# Nanobody edits against a Streptomyces ANTAR domain-containing protein

Target, an ANTAR domain-containing protein from Streptomyces: MRYAPAHQVTPPHEEQRLLRTALSAGDAALLEEVVELRARNEQLGQALASRAEIDQARGMLMALAPCSSDRAWELLVDVSQHCNIKLRDVAAALVATTEDQMLPQPIGRELRQALRHFQATGRG

Starting nanobody (VHH), numbered sequentially rather than by an antibody scheme: QVQLVESGGGLVRTGGSLRLSCAASGSTFGSYFFKWYRQAPGLQREWIATIVPDGYTEYASSVEGRFTGSRENEETVYLYLNNLEPEDTAVYYCEVYDSSTRRSYWGQGTQVTVSS

Co-folded model of the target and the binder:
Amino acid sequence: MRYAPAHQVTPPHEEQRLLRTALSAGDAALLEEVVELRARNEQLGQALASRAEIDQARGMLMALAPCSSDRAWELLVDVSQHCNIKLRDVAAALVATTEDQMLPQPIGRELRQALRHFQATGRG
Amino acid sequence: QVQLVESGGGLVRTGGSLRLSCAASGSTFGSYFFKWYRQAPGLQREWIATIVPDGYTEYASSVEGRFTGSRENEETVYLYLNNLEPEDTAVYYCEVYDSSTRRSYWGQGTQVTVSS
């Protein structure tokens, strides 16, 4: 009987189990790496998309205020900070006005205040 | 109250590099914008970079391509200064706006000196 004479050694079965365990561990490490790379790739994609919408809002402000690109950036940041609303959400709300949507009250109020301050300080 | 401490300044030769850091402490809310400014002797303070909570950084045109901002965590940001030129000599300041107090807070500044 194979097990009886090989009590100390069941090498084909145990070796196969150990190899499968090792392959499974290697596969798990590869899967973790793939998950991490996909998460990073998605994060970069979201950052690029967020940047594009912010730049659209920045361009709108450059035309409407009007003002320089750096001033439009400062305006968006100022509104975001004073509203405590993420910059991308402020930008999205501004871009949405091209579809006849109203600015949310806090954003509209802070934008009007920021524009008045720009006009007052810009008269230098 | 927010307290900011800048560090990492020093003397470096033209073409050299430095890493500045800004650490915030106190009753800060995470996810705030960190802004870097510099002031050379006899000149007005100049905006350099804004590091937004979403991991994106905007740069003044005068430093774009040479300086890189990054966020370590909610309370610490870095500014990597590369290919430094004598005109980059200035005191570098960090600023944070706290929406709860409606105030900007500034660090003491860190001196960067670029020799020819």

Every structure and outcome described here is a prediction, and none rests on a binding measurement.

## R102N

The first candidate, R102N in CDR3, scored level with the starting design, which remained the template. R102 had no consistent target contact, and the asparagine only grazed target Q81 and H82. Elsewhere, binder D54 gained a hydrogen bond to the backbone of target R88, while binder Y97 lost target H82. In this pose, the arginine appeared dispensable.

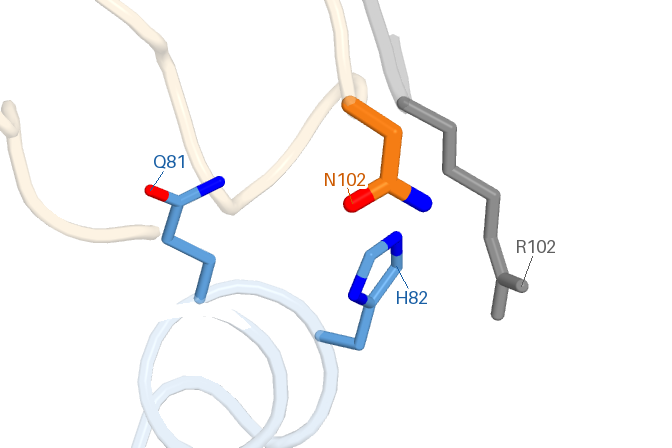
R102N near target Q81 and H82, with the old side chain gray, the new one orange and target residues blue. The close-ups each come from a single predicted structure, whose polar contacts are dashed; the description keeps to bonds found in a majority of the models.

## Y97H

Y97H, in CDR3, scored below the template and was dropped. The tyrosine had rested against target Q81 and H82, whereas the histidine candidate could not be placed reliably. A smaller, more polar ring may have supplied too little surface to hold the loop there.

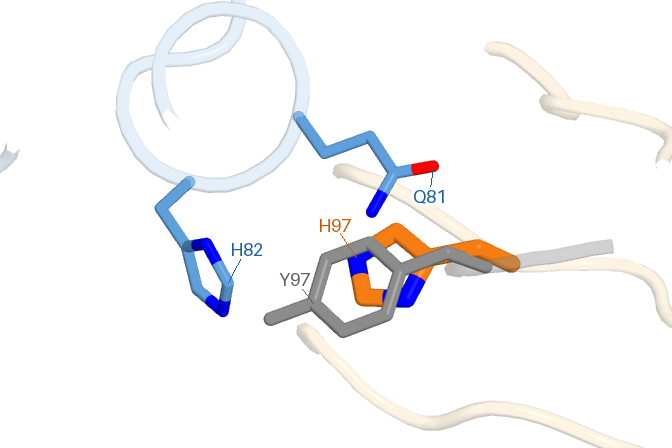
Y97H with target Q81 and H82.

## F33L

With F33L in CDR1, predicted affinity increased greatly, and this candidate became the template. The phenylalanine had lain against target V77, S80 and Q81. The leucine kept V77 but met W73 and E74, further back along the same helix, and the whole nanobody shifted.

Binder K35 gained a salt bridge to target D70, while binder S31 and P53 settled against target Q81 and V77, respectively. Binder E58 gave up its salt bridge to target R51 and its packing against W73, and binder Y97 left target Q81. The smaller, nonaromatic side chain probably allowed a better seating on the helix, so the benefit may have been spread across the interface.

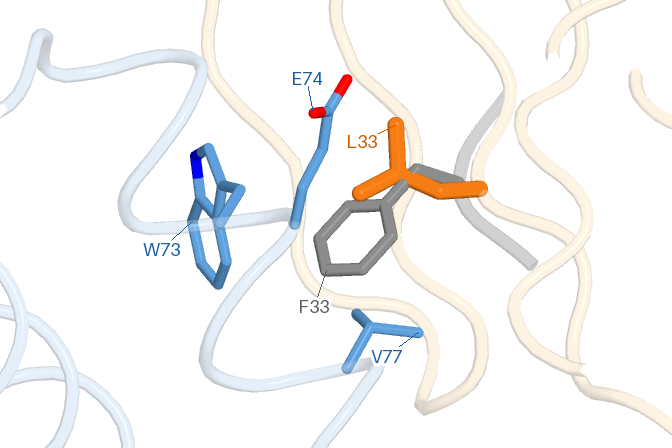
F33L with target W73, E74 and V77, the old binder overlaid on the new pose.

## E58M

The modelled interface deteriorated sharply with E58M in CDR2, and the edit was discarded. In the shifted pose, the glutamate formed a salt bridge with target R58 and a hydrogen bond with target W73. Methionine still lay against the arginine but could not replace those polar interactions, the likely reason for the loss. Binder E95 also came close to the similarly charged target E74.

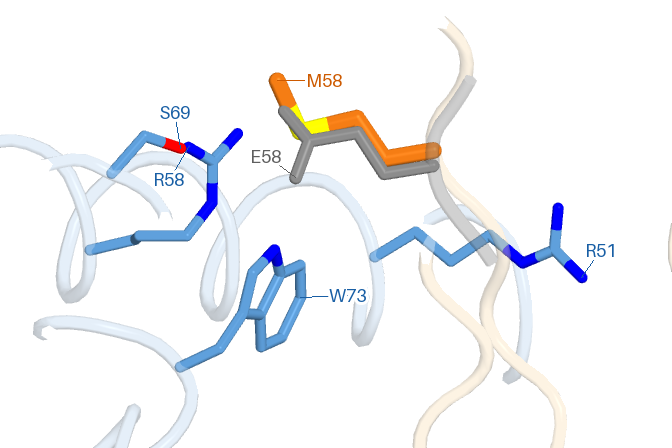
E58M among target R51, R58, S69 and W73.

## D54L

D54L, also in CDR2, underperformed the template in silico and was not kept. The aspartate had hydrogen-bonded to the backbone of target L87, which the leucine only brushed. Although L87 has a hydrophobic side chain, this spot seemed to reward a polar partner for its backbone. A new hydrogen bond from binder S104 to target R123 did not make up the difference.

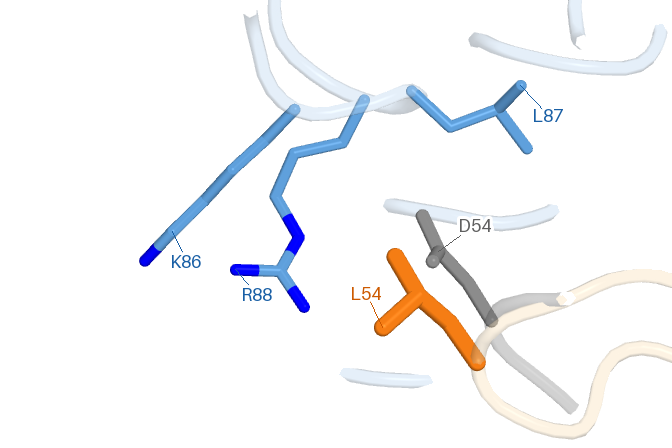
D54L beside target K86, L87 and R88.

## F29V

F29V in CDR1 left the score essentially unchanged, and the template stood. Both phenylalanine and valine made only glancing contact with target Q81, suggesting that the ring contributed little in this template.

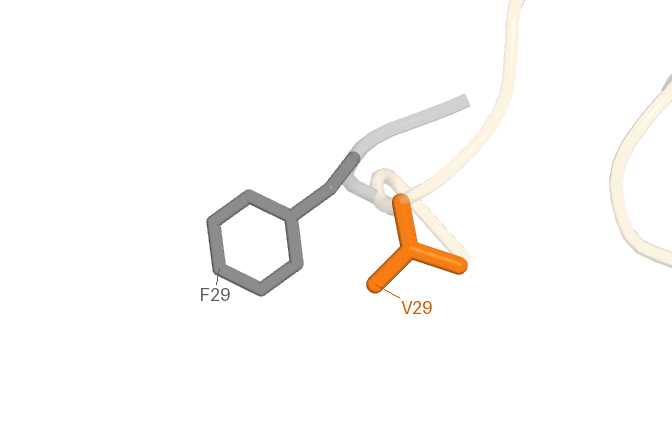
F29V, with no target residue near enough to be drawn.

## Y97R

The CDR3 candidate Y97R was far inferior by the score and was set aside. The tyrosine now lay against target E74 and F118 and hydrogen-bonded to D78. Arginine might seem suited to those acidic neighbors, yet it yielded no dependable pose. As with histidine earlier, the result suggested a need for tyrosine's broad ring and perhaps its hydroxyl.

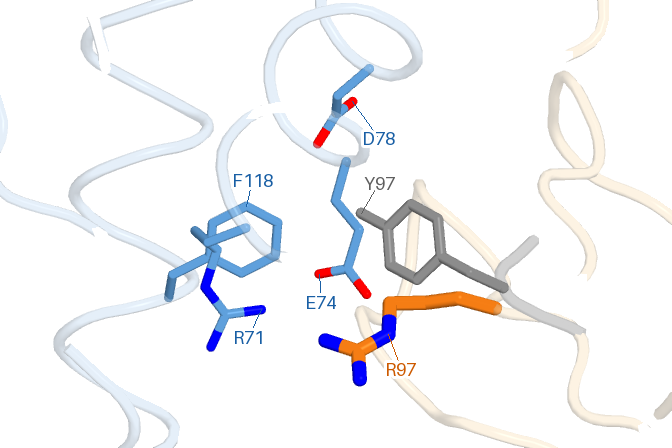
Y97R overlaid on the earlier design's pose, with target R71, E74, D78 and F118.

## P53F

Predicted affinity decreased steeply with P53F in CDR2, so proline stayed. Both residues rested against target V77, and the other contact change was binder E95 approaching target E74. These contacts did not clearly explain so large a loss. Proline restricts the backbone, and replacing it may have disturbed the shape of the loop.

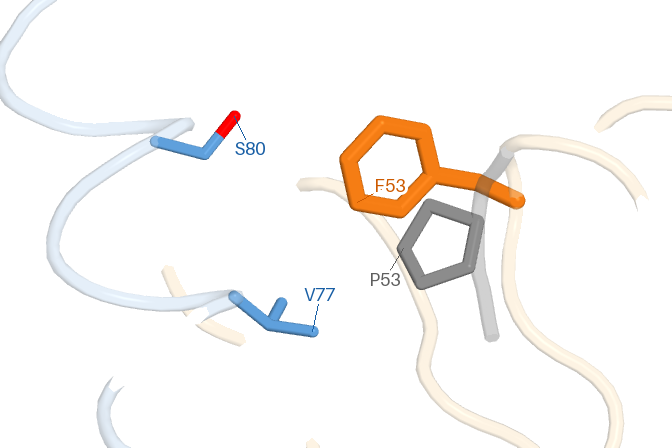
P53F next to target V77 and S80.

## F29I

F29I scored about the same as the template and was not adopted. Like valine, isoleucine only skimmed target Q81. The salt bridge between binder K35 and target D70 disappeared without an evident penalty, so that particular pairing did not seem essential.

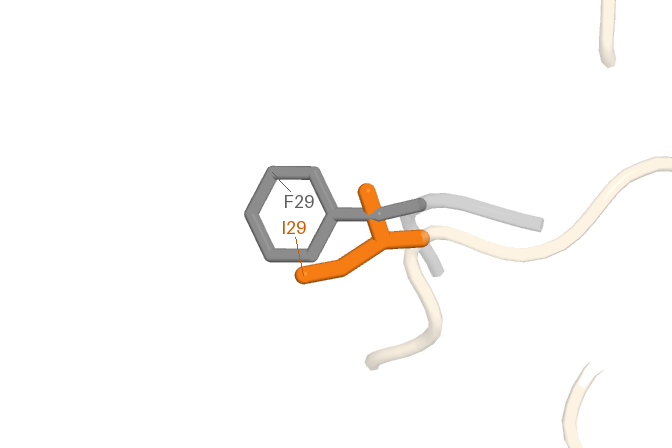
F29I, with no target residue within drawing range.

## V52W

V52W in CDR2 fell far below the template and was rejected. The valine had sat against target W73, but with tryptophan the model found no trustworthy arrangement of the complex. The space beside the target's own bulky ring probably could not accommodate another.

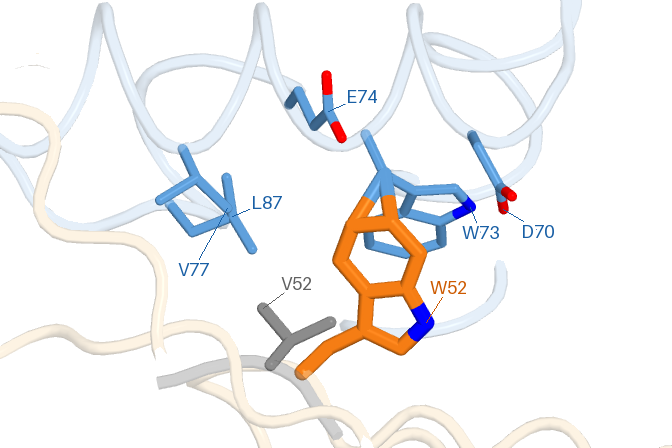
V52W among target D70, W73, E74, V77 and L87.

## F29S

The modelled interface neither improved nor deteriorated appreciably with F29S, and the template was retained. Marginal contact with target Q81 gave way to a hydrogen bond from the serine's backbone. That bond needed no particular side chain, consistent with the tolerance of this CDR1 position for hydrophobic and polar residues.

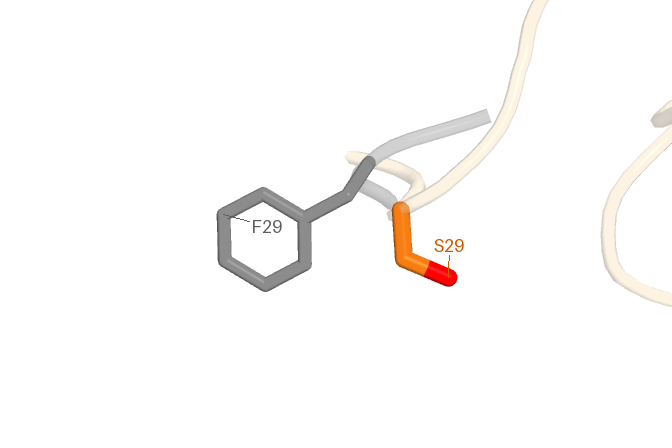
F29S, with no target residue close enough to appear.

## R102K

R102K heavily underperformed the template in silico and was dropped. Since the shift in pose, this CDR3 arginine had lain against target D78, A114 and H117, forming salt bridges with D78 and E110. Lysine kept the D78 bridge and the H117 contact but lost E110 and A114. Positive charge alone was apparently insufficient: arginine's longer reach and broad guanidinium group may have been needed to span the two helices.

Binder K35 also lost its bridge to target E74, and binder Y97 left target F118. New hydrogen bonds from binder F29, D54 and Y56 did not compensate.

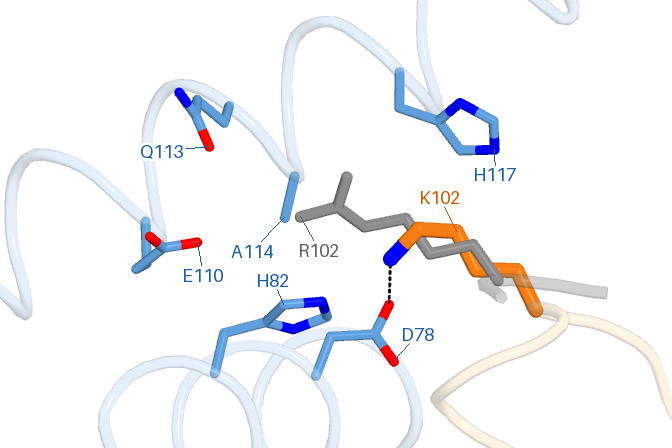
R102K with target D78, H82, E110, Q113, A114 and H117.

## R102E

R102E also scored far below the template, which kept its arginine. No reliable pose emerged. Reversing the charge would put a carboxylate near target D78 and E110, plausibly replacing attraction with repulsion.

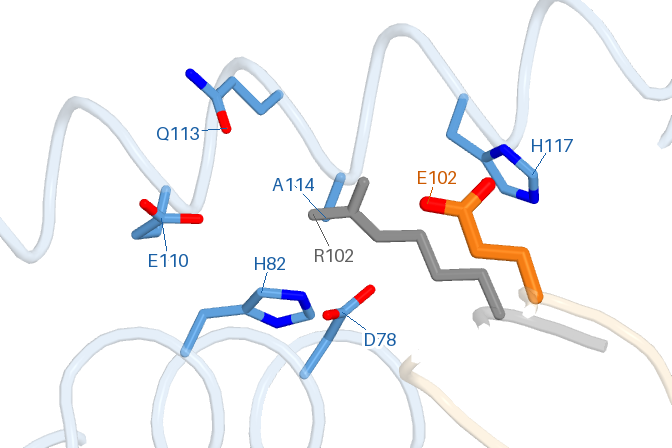
R102E overlaid on the earlier design's pose, with target residues including D78, E110 and H117.

## R102G

With R102G, predicted affinity decreased greatly, and the edit went no further. Glycine retained only a faint contact with target H117, and binder Y97 again lost target F118. The large loss without any introduced negative charge suggested that arginine's own contacts mattered. Its earlier exchange for asparagine had been harmless, but in a pose where it was not engaged.

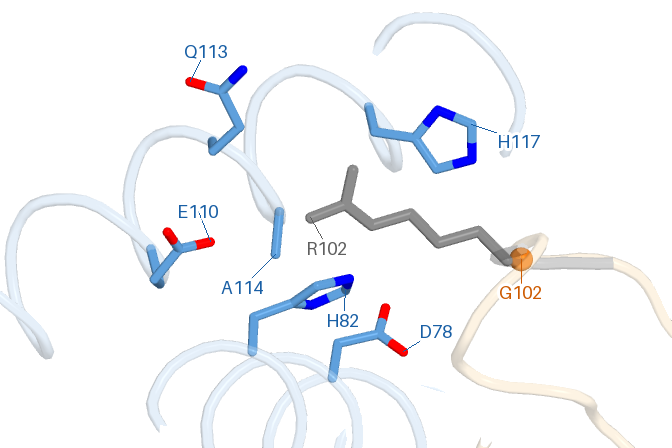
R102G with target residues including D78, E110, A114 and H117.

## T57D

T57D in CDR2 was superior by the score and became the new template, carrying F33L with it. Threonine and aspartate both hydrogen-bonded to target R51 through their backbone, so the local contact did not explain the gain. A negative charge near that arginine may have helped, although no salt bridge was seen.

Elsewhere, binder F29 settled against target Q81 and H82, while binder S31 left Q81. Binder E95 approached target E74 here too, showing that this pairing of like charges did not by itself prevent an improvement.

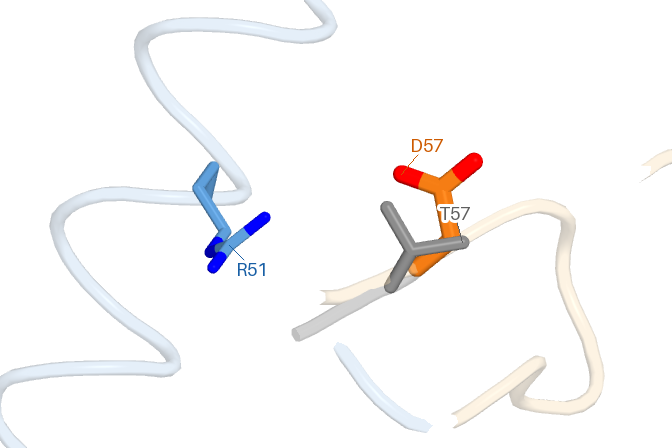
T57D beside target R51.

## F29G

F29G underperformed the updated template in silico and was not retained. The CDR1 phenylalanine now rested against target Q81 and H82, whereas glycine only grazed Q81. Binder K35 and S99 also lost their packing against target D70 and D78, respectively. The ring may have mattered more once engaged, or glycine may have loosened the loop. Because valine, isoleucine and serine were tried on the previous template, these explanations could not be separated.

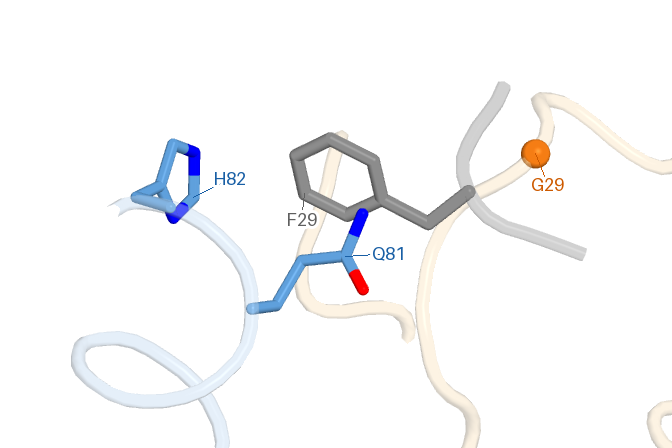
F29G with target Q81 and H82.

## P53N

The modelled interface deteriorated with P53N, leaving the template as it was. The CDR2 proline had contacted target V77, while asparagine made no lasting target contact, although binder L33 picked up V77. Together with the phenylalanine result, this suggested that proline's compact shape and backbone restraint suited the site.

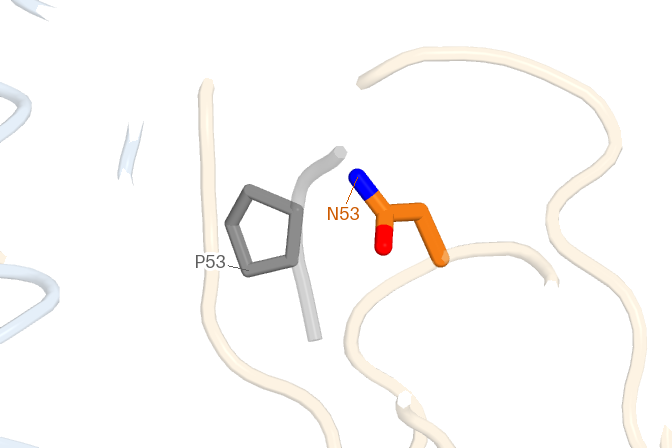
P53N, the old binder overlaid on the new pose, with no target residue near enough to draw.

## T50I

T50I in CDR2 scored on a par with the template and was not carried forward. Isoleucine lay more fully against target W73 than threonine had, and binder Y56 gained contact with target L87. The added hydrophobic contact brought no clear predicted benefit.

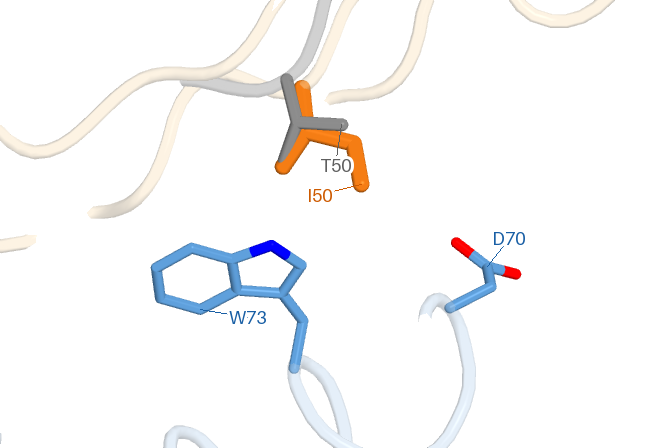
T50I near target D70 and W73.

## K35Q

Predicted affinity decreased sharply with K35Q in CDR1, and the edit was rejected. The lysine had formed salt bridges with target D70 and E74. Neutral glutamine made neither, and only brushed target V77 and Q81 as the nanobody shifted.

Binder F29 lost target Q81 and H82, binder L33 traded target W73 for V77, and framework residue W47 moved against target D70 and W73. The lysine's charge probably helped hold the nanobody in register along the helix.

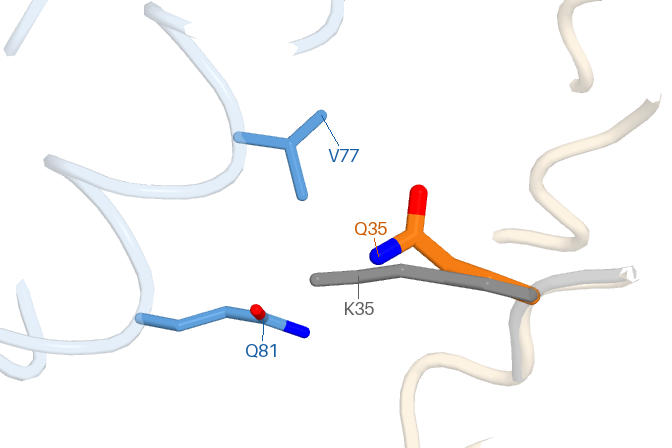
K35Q with target V77 and Q81, the old binder overlaid on the new pose.

## The resulting design: F33L+T57D

The best design overall was F33L+T57D, which scored far above the start and had a confidently predicted interface.

Its sequence: QVQLVESGGGLVRTGGSLRLSCAASGSTFGSYLFKWYRQAPGLQREWIATIVPDGYDEYASSVEGRFTGSRENEETVYLYLNNLEPEDTAVYYCEVYDSSTRRSYWGQGTQVTVSS

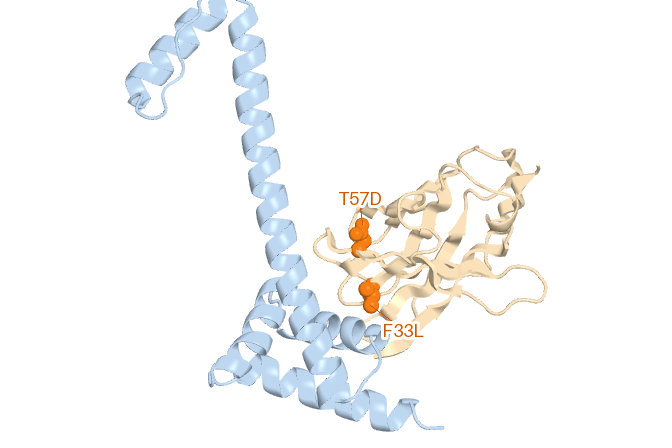
The whole final complex, with the target pale blue, the binder pale orange and side chains that differ from the start as orange spheres.

## What this target wants from a binder

The predictions favored compact, nonpolar side chains around target W73 and V77: binder L33, V52 and P53. Aromatic residues did much worse at each of these positions, and extra hydrophobic contact at binder position 50 added no clear benefit.

For the target's acidic residues, they favored binder K35 facing D70 and E74, and specifically arginine at binder position 102, linking D78 and E110. Binder Y97 supplied a ring against target F118 and a hydrogen bond to D78.

In CDR2, they favored acidic side chains: binder E58 for target R58 and W73, binder D54 for the backbone of target L87, and binder D57 near target R51. Binder Y56 also contacted target R51, I54, D55 and W73, but was never edited.

The predictions argued against replacing D54 or E58 with hydrophobic residues, neutralizing K35, or substituting P53, Y97 or the engaged R102. Binder position 29 was more tolerant, though glycine was disfavored once the phenylalanine lay against target Q81 and H82.